A helical minibinder against a type VII secretion target from Nocardia

The surface covered by the binder lay along helices and a connecting loop of a type VII secretion target from Nocardia. It mixed aromatic and aliphatic side chains with polar and charged ones.

The target sequence, possibly one domain of the protein, was: MPGYLKVEPEQLRAIAKQHELVAANIRKWGEIPNAWLADFQSTYGMIADPVRAALVDYYDRRHDTAERLAAEHERTRDELIAAARALEDADQAGGRQISLVGGFDDETPPGGPTRRAPTDPAAPVGTSPDTPL

The starting binder, 73 residues in three helices, was: MSERERRRELRRARRARRRAVEMGNIERAFDALERAVDGTPELSARPFGAKERLRRNREAVRRSHREEARIVR

The two are predicted to dock like this:
């Protein structure tokens, strides 16, 4: 019967690390390109101000989105770490009578429900939009 | 569909609509800037390809917007 999933604490911690890295990439994607935005006025003068204002609003909202999504990934990271700890604690409790090593008594249930979350591996690069060099 | 799933879909739809409105506003602003550049000989004659730079900046914003859709999916 293929319905039972067994995950190891090491797998959960590896997935947690992936979420941490995705969060960092999302925050980089959400960085506001202030120098690039300021360059619109120096390139085009005041006639670019409506474009600059619209882009400032867009990048401000984009930054807030990046912070929200990164925080979601960090919460998932923390949940996976907690599940890995629970599995470790349950394994130690189950093996206590065998090991005879004091201090490894833990009652946490095994088998966290967390799977490796498929994250978007094309997480955006938080670079400024292209400018001529 | 559960109540939680319905709320999640409504939030996602609202965010997608907001992004589309933002992109429409940005596109209209770029359209206006392009017309202003075309009608301003000093800007059209500037060395360093001011109109080509504008086109590149516009495409970079479009790429960024497409990338956001993948991130929030």
């Amino acid at each position: 019967m293929p319905g039972y999933l067994k995950v190891e604490p090491e797998q959960l911690r590896a997935i947690a690390k992936q979420h941490e890295l995705v969060a960092a990439n999302i925050r980089k994607w959400g960085e506001i390109p202030n120098a690039w935005l300021a360059d619109f006025q120096s390139t085009y003068g005041m006639i670019a101000d409506p474009v600059r204002a619209a882009l400032v609003d867009y990048y401000d909202r984009r930054h807030d989105t990046a912070e929200r999504l990164a925080a979601e990934h960090e919460r998932t990271r923390d949940e996976l770490i907690a599940a890995a700890r629970a599995l470790e604690d349950a394994d130690q409790a189950g093996g206590r009578q065998i090991s005879l090593v004091g201090g490894f008594d833990d009652e946490t249930p095994p088998g966290g429900p967390t799977r490796r979350a498929p994250t978007d591996p094309a997480a955006p690069v938080g670079t400024s939009p292209d400018t001529p060099l | 569909m559960s109540e939680r799933e319905r709320r999640r879909e409504l939030r996602r739809a609202r965010r997608a609509r907001r992004r589309a409105v933002e992109m429409g506003n940005i596109e209209r602003a770029f359209d206006a800037l392009e017309r202003a550049v075309d009608g301003t000989p000093e800007l059209s004659a500037r060395p360093f390809g001011a109109k080509e730079r504008l086109r590149r900046n516009r495409e970079a914003v479009r790429r960024s917007h497409r990338e956001e859709a993948r991130i929030v999916r």

Every structure and outcome here was computed, and none was measured at the bench. Each variant carried two swaps in the binder and was compared with the current lead, initially the starting design.

With R46->L + I71->F, predicted affinity decreased. Binder R46 had hydrogen-bonded to the backbone of target T43, which a leucine side chain cannot do, and L46 rested against target Y44 instead. Binder F71 kept the contact with target W29 and added target I26. The extra packing may not have repaid the lost bond.

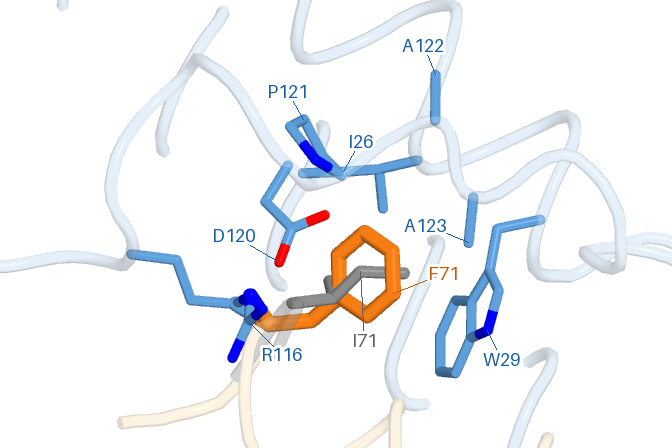
I71->F near target I26 and W29, with the old side chain gray, the new one orange and target residues blue. Only one of the repeated predictions is pictured each time, with dashes for its possible hydrogen bonds; the description keeps to bonds found in a majority of the models.

The variant E68->Q + R70->Y was predicted to bind worse. Binder Q68 still lay against target W29 but, being neutral, lost the salt bridge to target R61. Binder position 70 made no steady contact before or after, so the missing charge was the likelier cause.

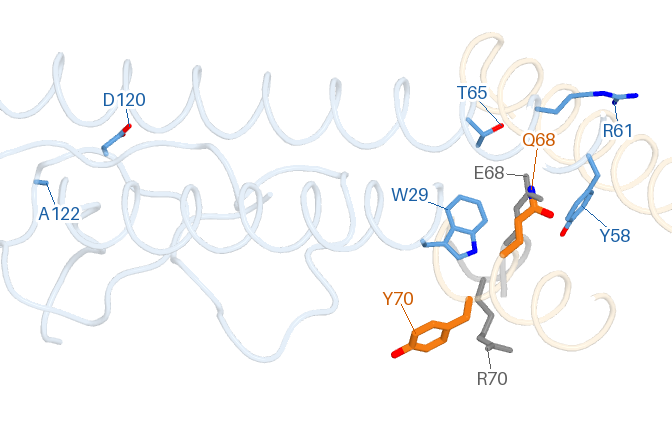
E68->Q + R70->Y, with target W29, Y58, R61 and T65.

G39->V + H65->M increased predicted affinity and became the current lead. At binder position 65, a backbone hydrogen bond to target Y58 gave way to packing, which suits a flexible methionine beside an aromatic ring. Binder V39 had no steady target partner, although replacing glycine might have stiffened the second helix. Either swap could have contributed.

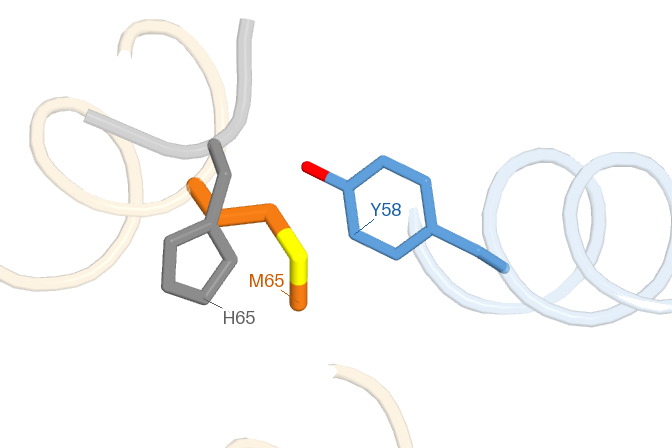
H65->M beside target Y58.

R18->L + V61->I was predicted to be damaging. Binder L18 withdrew from target R61, ending both a contact and a close approach of like charges, while binder I61 reached beyond target L55 to W36 and Y59. These changes looked favorable and did not readily explain the result, though binder I26 lost touch with target A54, as did binder L33 with target Y44.

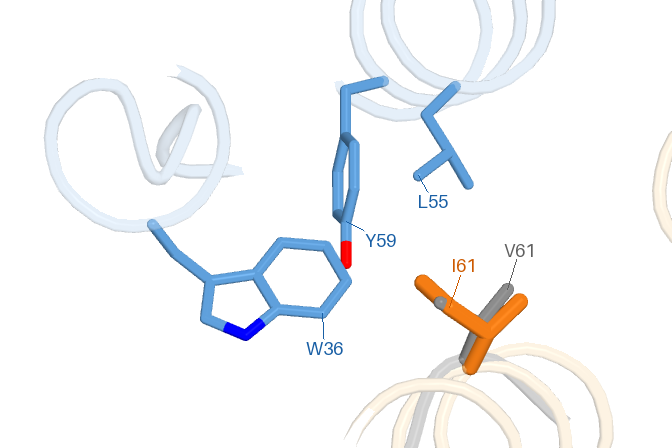
V61->I with target W36, L55 and Y59, the old binder laid onto the new pose.

For R53->E + L54->V, predicted affinity decreased sharply. Binder R53 had no steady contact in the current lead, and E53 only grazed target T43 and Y44. Binder V54 still met target Y44 and made a backbone hydrogen bond to it. The contacts left so large a loss unexplained; the charge reversal or valine's weaker preference for helices may have mattered.

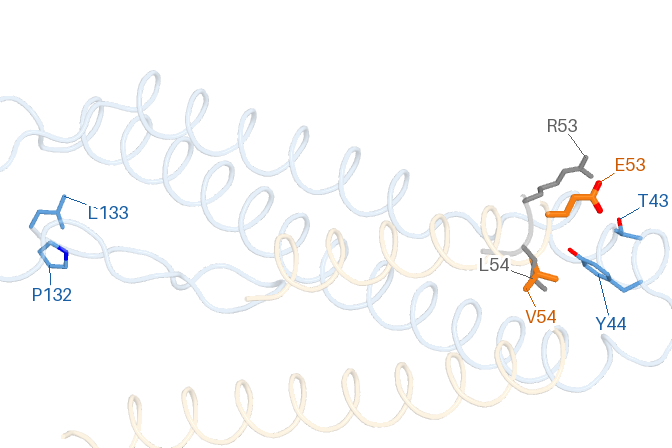
R53->E + L54->V near target T43 and Y44.

The variant E22->H + E68->K was predicted to bind far worse, and it could not be placed reliably on the target. Both binder glutamates had formed salt bridges with target R61, and E68 had also hydrogen-bonded to target Y58. Removing both acids while putting a positive charge near that arginine plausibly turned attraction into repulsion.

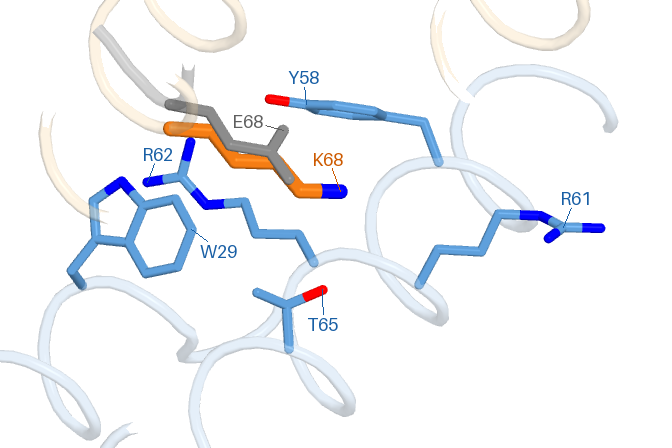
E68->K, with target W29, Y58, R61 and R62.

L33->F + E68->S was predicted to be severely damaging, leaving the binding geometry uncertain. Binder L33 had nestled among target Y44, I47, A48 and V51, where a rigid ring may not have fitted. Serine lacked the reach and charge that binder E68 had offered target Y58 and R61. The two effects could not be separated.

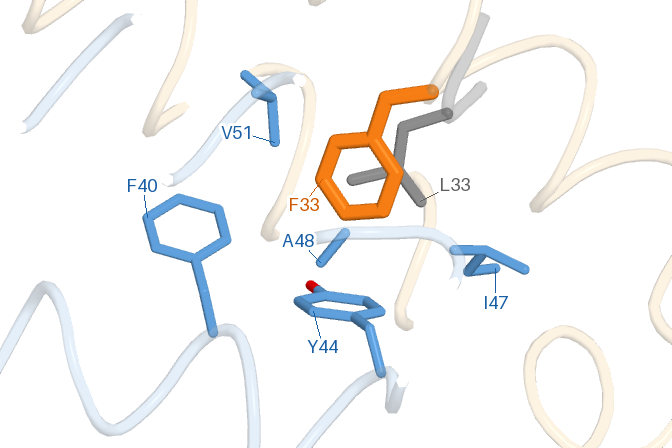
L33->F, with target F40, Y44, I47, A48 and V51.

With R17->M + N57->Y, the binder was predicted to bind better, and both swaps entered the current lead. Binder R17 had lacked a steady partner, whereas M17 covered the nonpolar target residues A48, P50 and V51. Binder N57 had touched only target W36; the tyrosine spread across target W36, D39, F40 and Y44, hydrogen-bonding to D39 and the F40 backbone. A ring with a polar tip seemed well matched to this aromatic patch with an acidic edge. The pose also shifted, and the binder's first helix left target R61 and settled against P50.

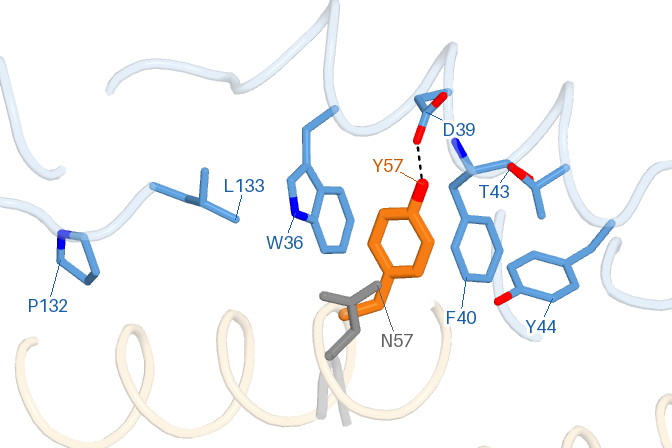
N57->Y among target W36, D39, F40 and Y44.

Y57->V + S64->Y greatly decreased predicted affinity. Binder V57 still reached target W36 and F40, but lost the hydrogen bonds and the contacts with target D39 and Y44. Binder Y64 leaned on target Y58 and R62 without the hydrogen bonds serine had made to them. Packing alone apparently could not replace the polar interactions at one or both sites.

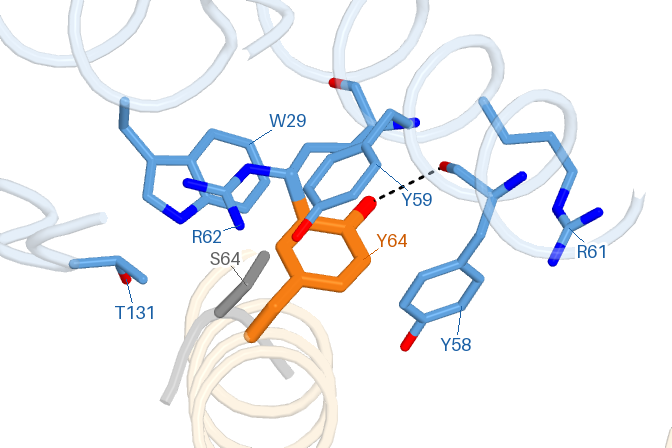
S64->Y near target Y58 and R62.

The variant R14->E + F30->V was predicted to bind much worse. Binder R14 had donated a hydrogen bond to the backbone of target M46, while E14 merely brushed target I47. Binder F30 had lain against target V51 and L55, but valine scarcely reached V51, probably leaving this hydrophobic surface poorly covered.

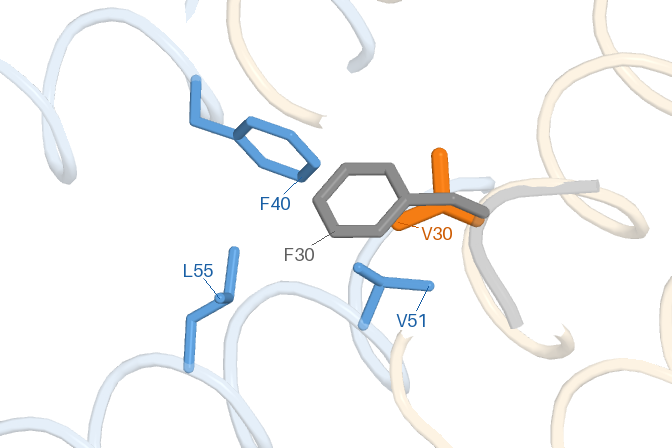
F30->V, with target F40, V51 and L55.

After L33->N + V61->P, predicted affinity fell steeply and no dependable binding arrangement emerged. Binder L33 had sat against target F40, A48 and V51, and binder V61 against target W36 and L55. An amide is costly to bury among nonpolar groups, and proline could have disrupted the third helix, so either swap might have sufficed.

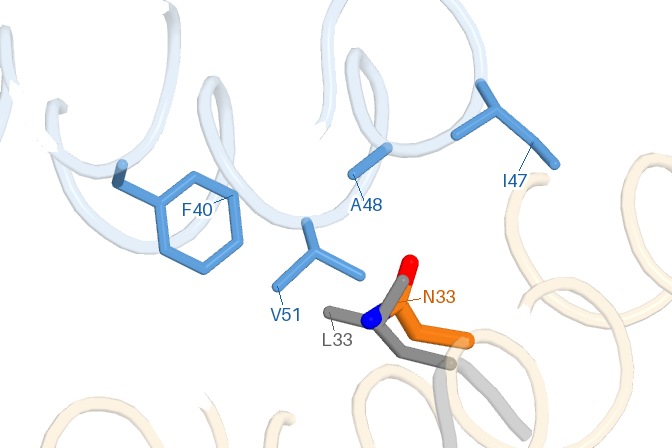
L33->N, with target F40, I47, A48 and V51.

M65->H + R66->E was predicted to be tolerated, with about the same affinity, and the current lead was kept. Binder H65 lay against target Y58 as methionine had, and binder position 66 remained without a steady contact. This suggested that methionine was not essential, at least in this pose.

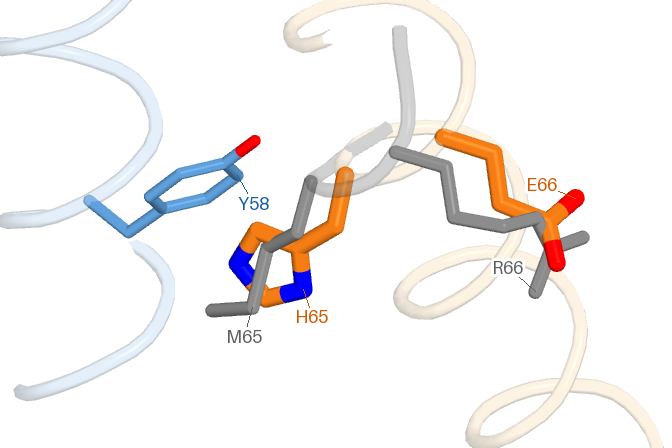
M65->H + R66->E beside target Y58.

I26->L + S44->V was predicted to be advantageous and became the current lead. Binder I26 had only skimmed target A54 and L55, whereas leucine, which branches farther from the backbone, settled against both and against target Y58. In the binder's loop, V44 gained a contact with target Y44 that serine had lacked. Closer packing at either site may have outweighed the loss of the hydrogen bond from binder R14 to target M46.

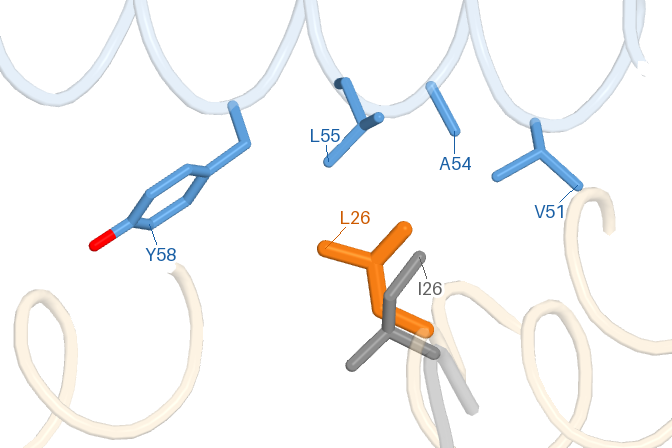
I26->L, with target V51, A54, L55 and Y58.

V21->L + F30->W brought a large decrease in predicted affinity. Binder L21 kept target P50 but lost A54, and binder W30 kept target V51 while exchanging L55 for F40. Binder L26 also lost its contacts with target A54, L55 and Y58, suggesting that the added bulk had pried a neighboring part of the interface apart.

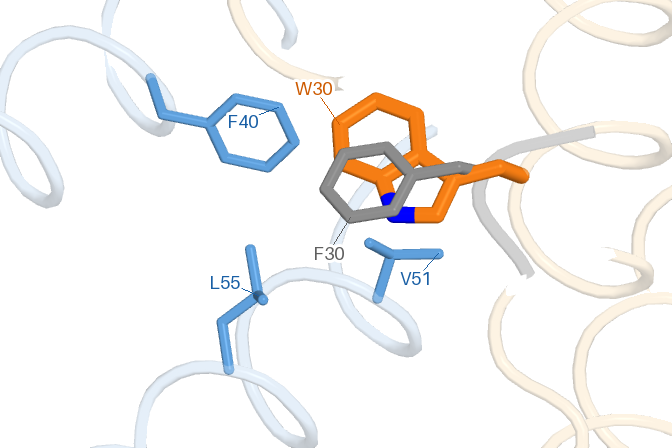
F30->W, with target F40, V51 and L55.

The variant L26->V + L33->R was predicted to bind far worse, and its position on the target was unresolved. Valine shortened the binder side chain that had reached target A54, L55 and Y58. Arginine introduced a long, charged group where binder L33 had met target F40, A48 and V51, a likely mismatch for that oily patch.

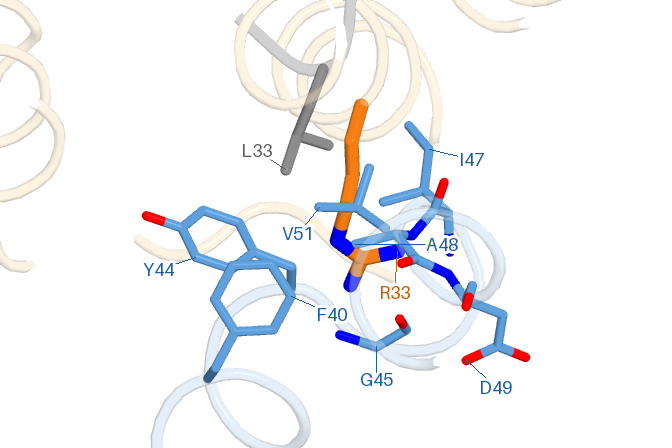
L33->R with target F40, I47, A48 and V51, the variant laid onto the earlier design's pose.

F30->I + R46->L was predicted to be strongly damaging. Binder I30 hardly reached target V51 and no longer met L55. Binder R46 had by now formed a salt bridge with target D39 and hydrogen bonds with target S42 and T43, whereas leucine kept only the packing against T43. Binder R53 took up a salt bridge to target D39, apparently without making up for these losses.

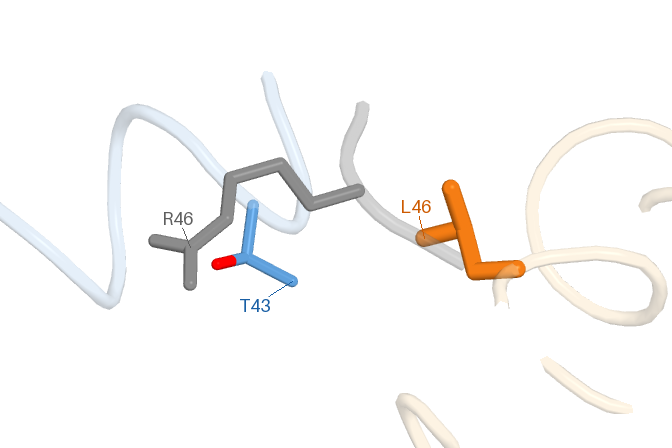
R46->L beside target T43, the old binder laid onto the new pose.

The best design overall carried R17->M + I26->L + G39->V + S44->V + N57->Y + H65->M. It was predicted to bind far better than the starting design, with a confidently modelled interface.

Its sequence was: MSERERRRELRRARRAMRRAVEMGNLERAFDALERAVDVTPELVARPFGAKERLRRYREAVRRSMREEARIVR

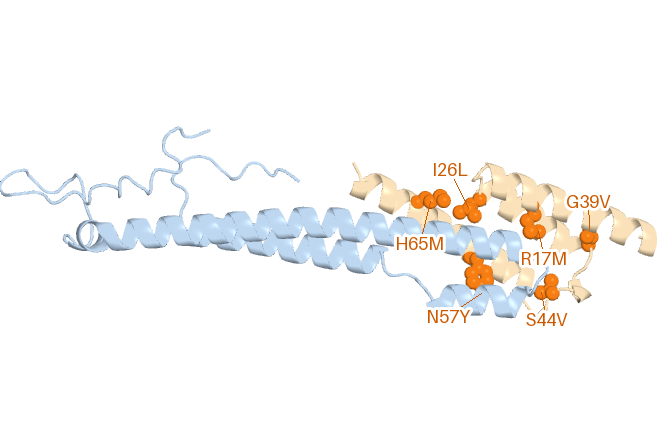
The final complex, with the target pale blue, the binder pale orange and side chains that differ from the start as orange spheres.

The predictions favored closely fitted nonpolar side chains over target A48, P50, V51, A54 and L55, supplied by binder M17, V21, L26, F30 and L33. Beside this core, they favored tyrosine at binder position 57, spanning target W36, D39, F40 and Y44, and a small hydrophobe at binder position 44. The preferred polar groups were binder R46 facing target D39, S42 and T43, binder S64 bonding to target Y58 and R62, and the acidic binder E68 beside target W29 and Y58. Binder position 65 accepted methionine or histidine.

Because swaps came in pairs, each single-position preference remained an inference. The predictions disfavored variants that shrank or enlarged binder F30, made binder L33 aromatic, polar or charged, put proline in the third helix, or stripped the hydrogen bonds and charge pairing from binder positions 46, 57, 64 and 68.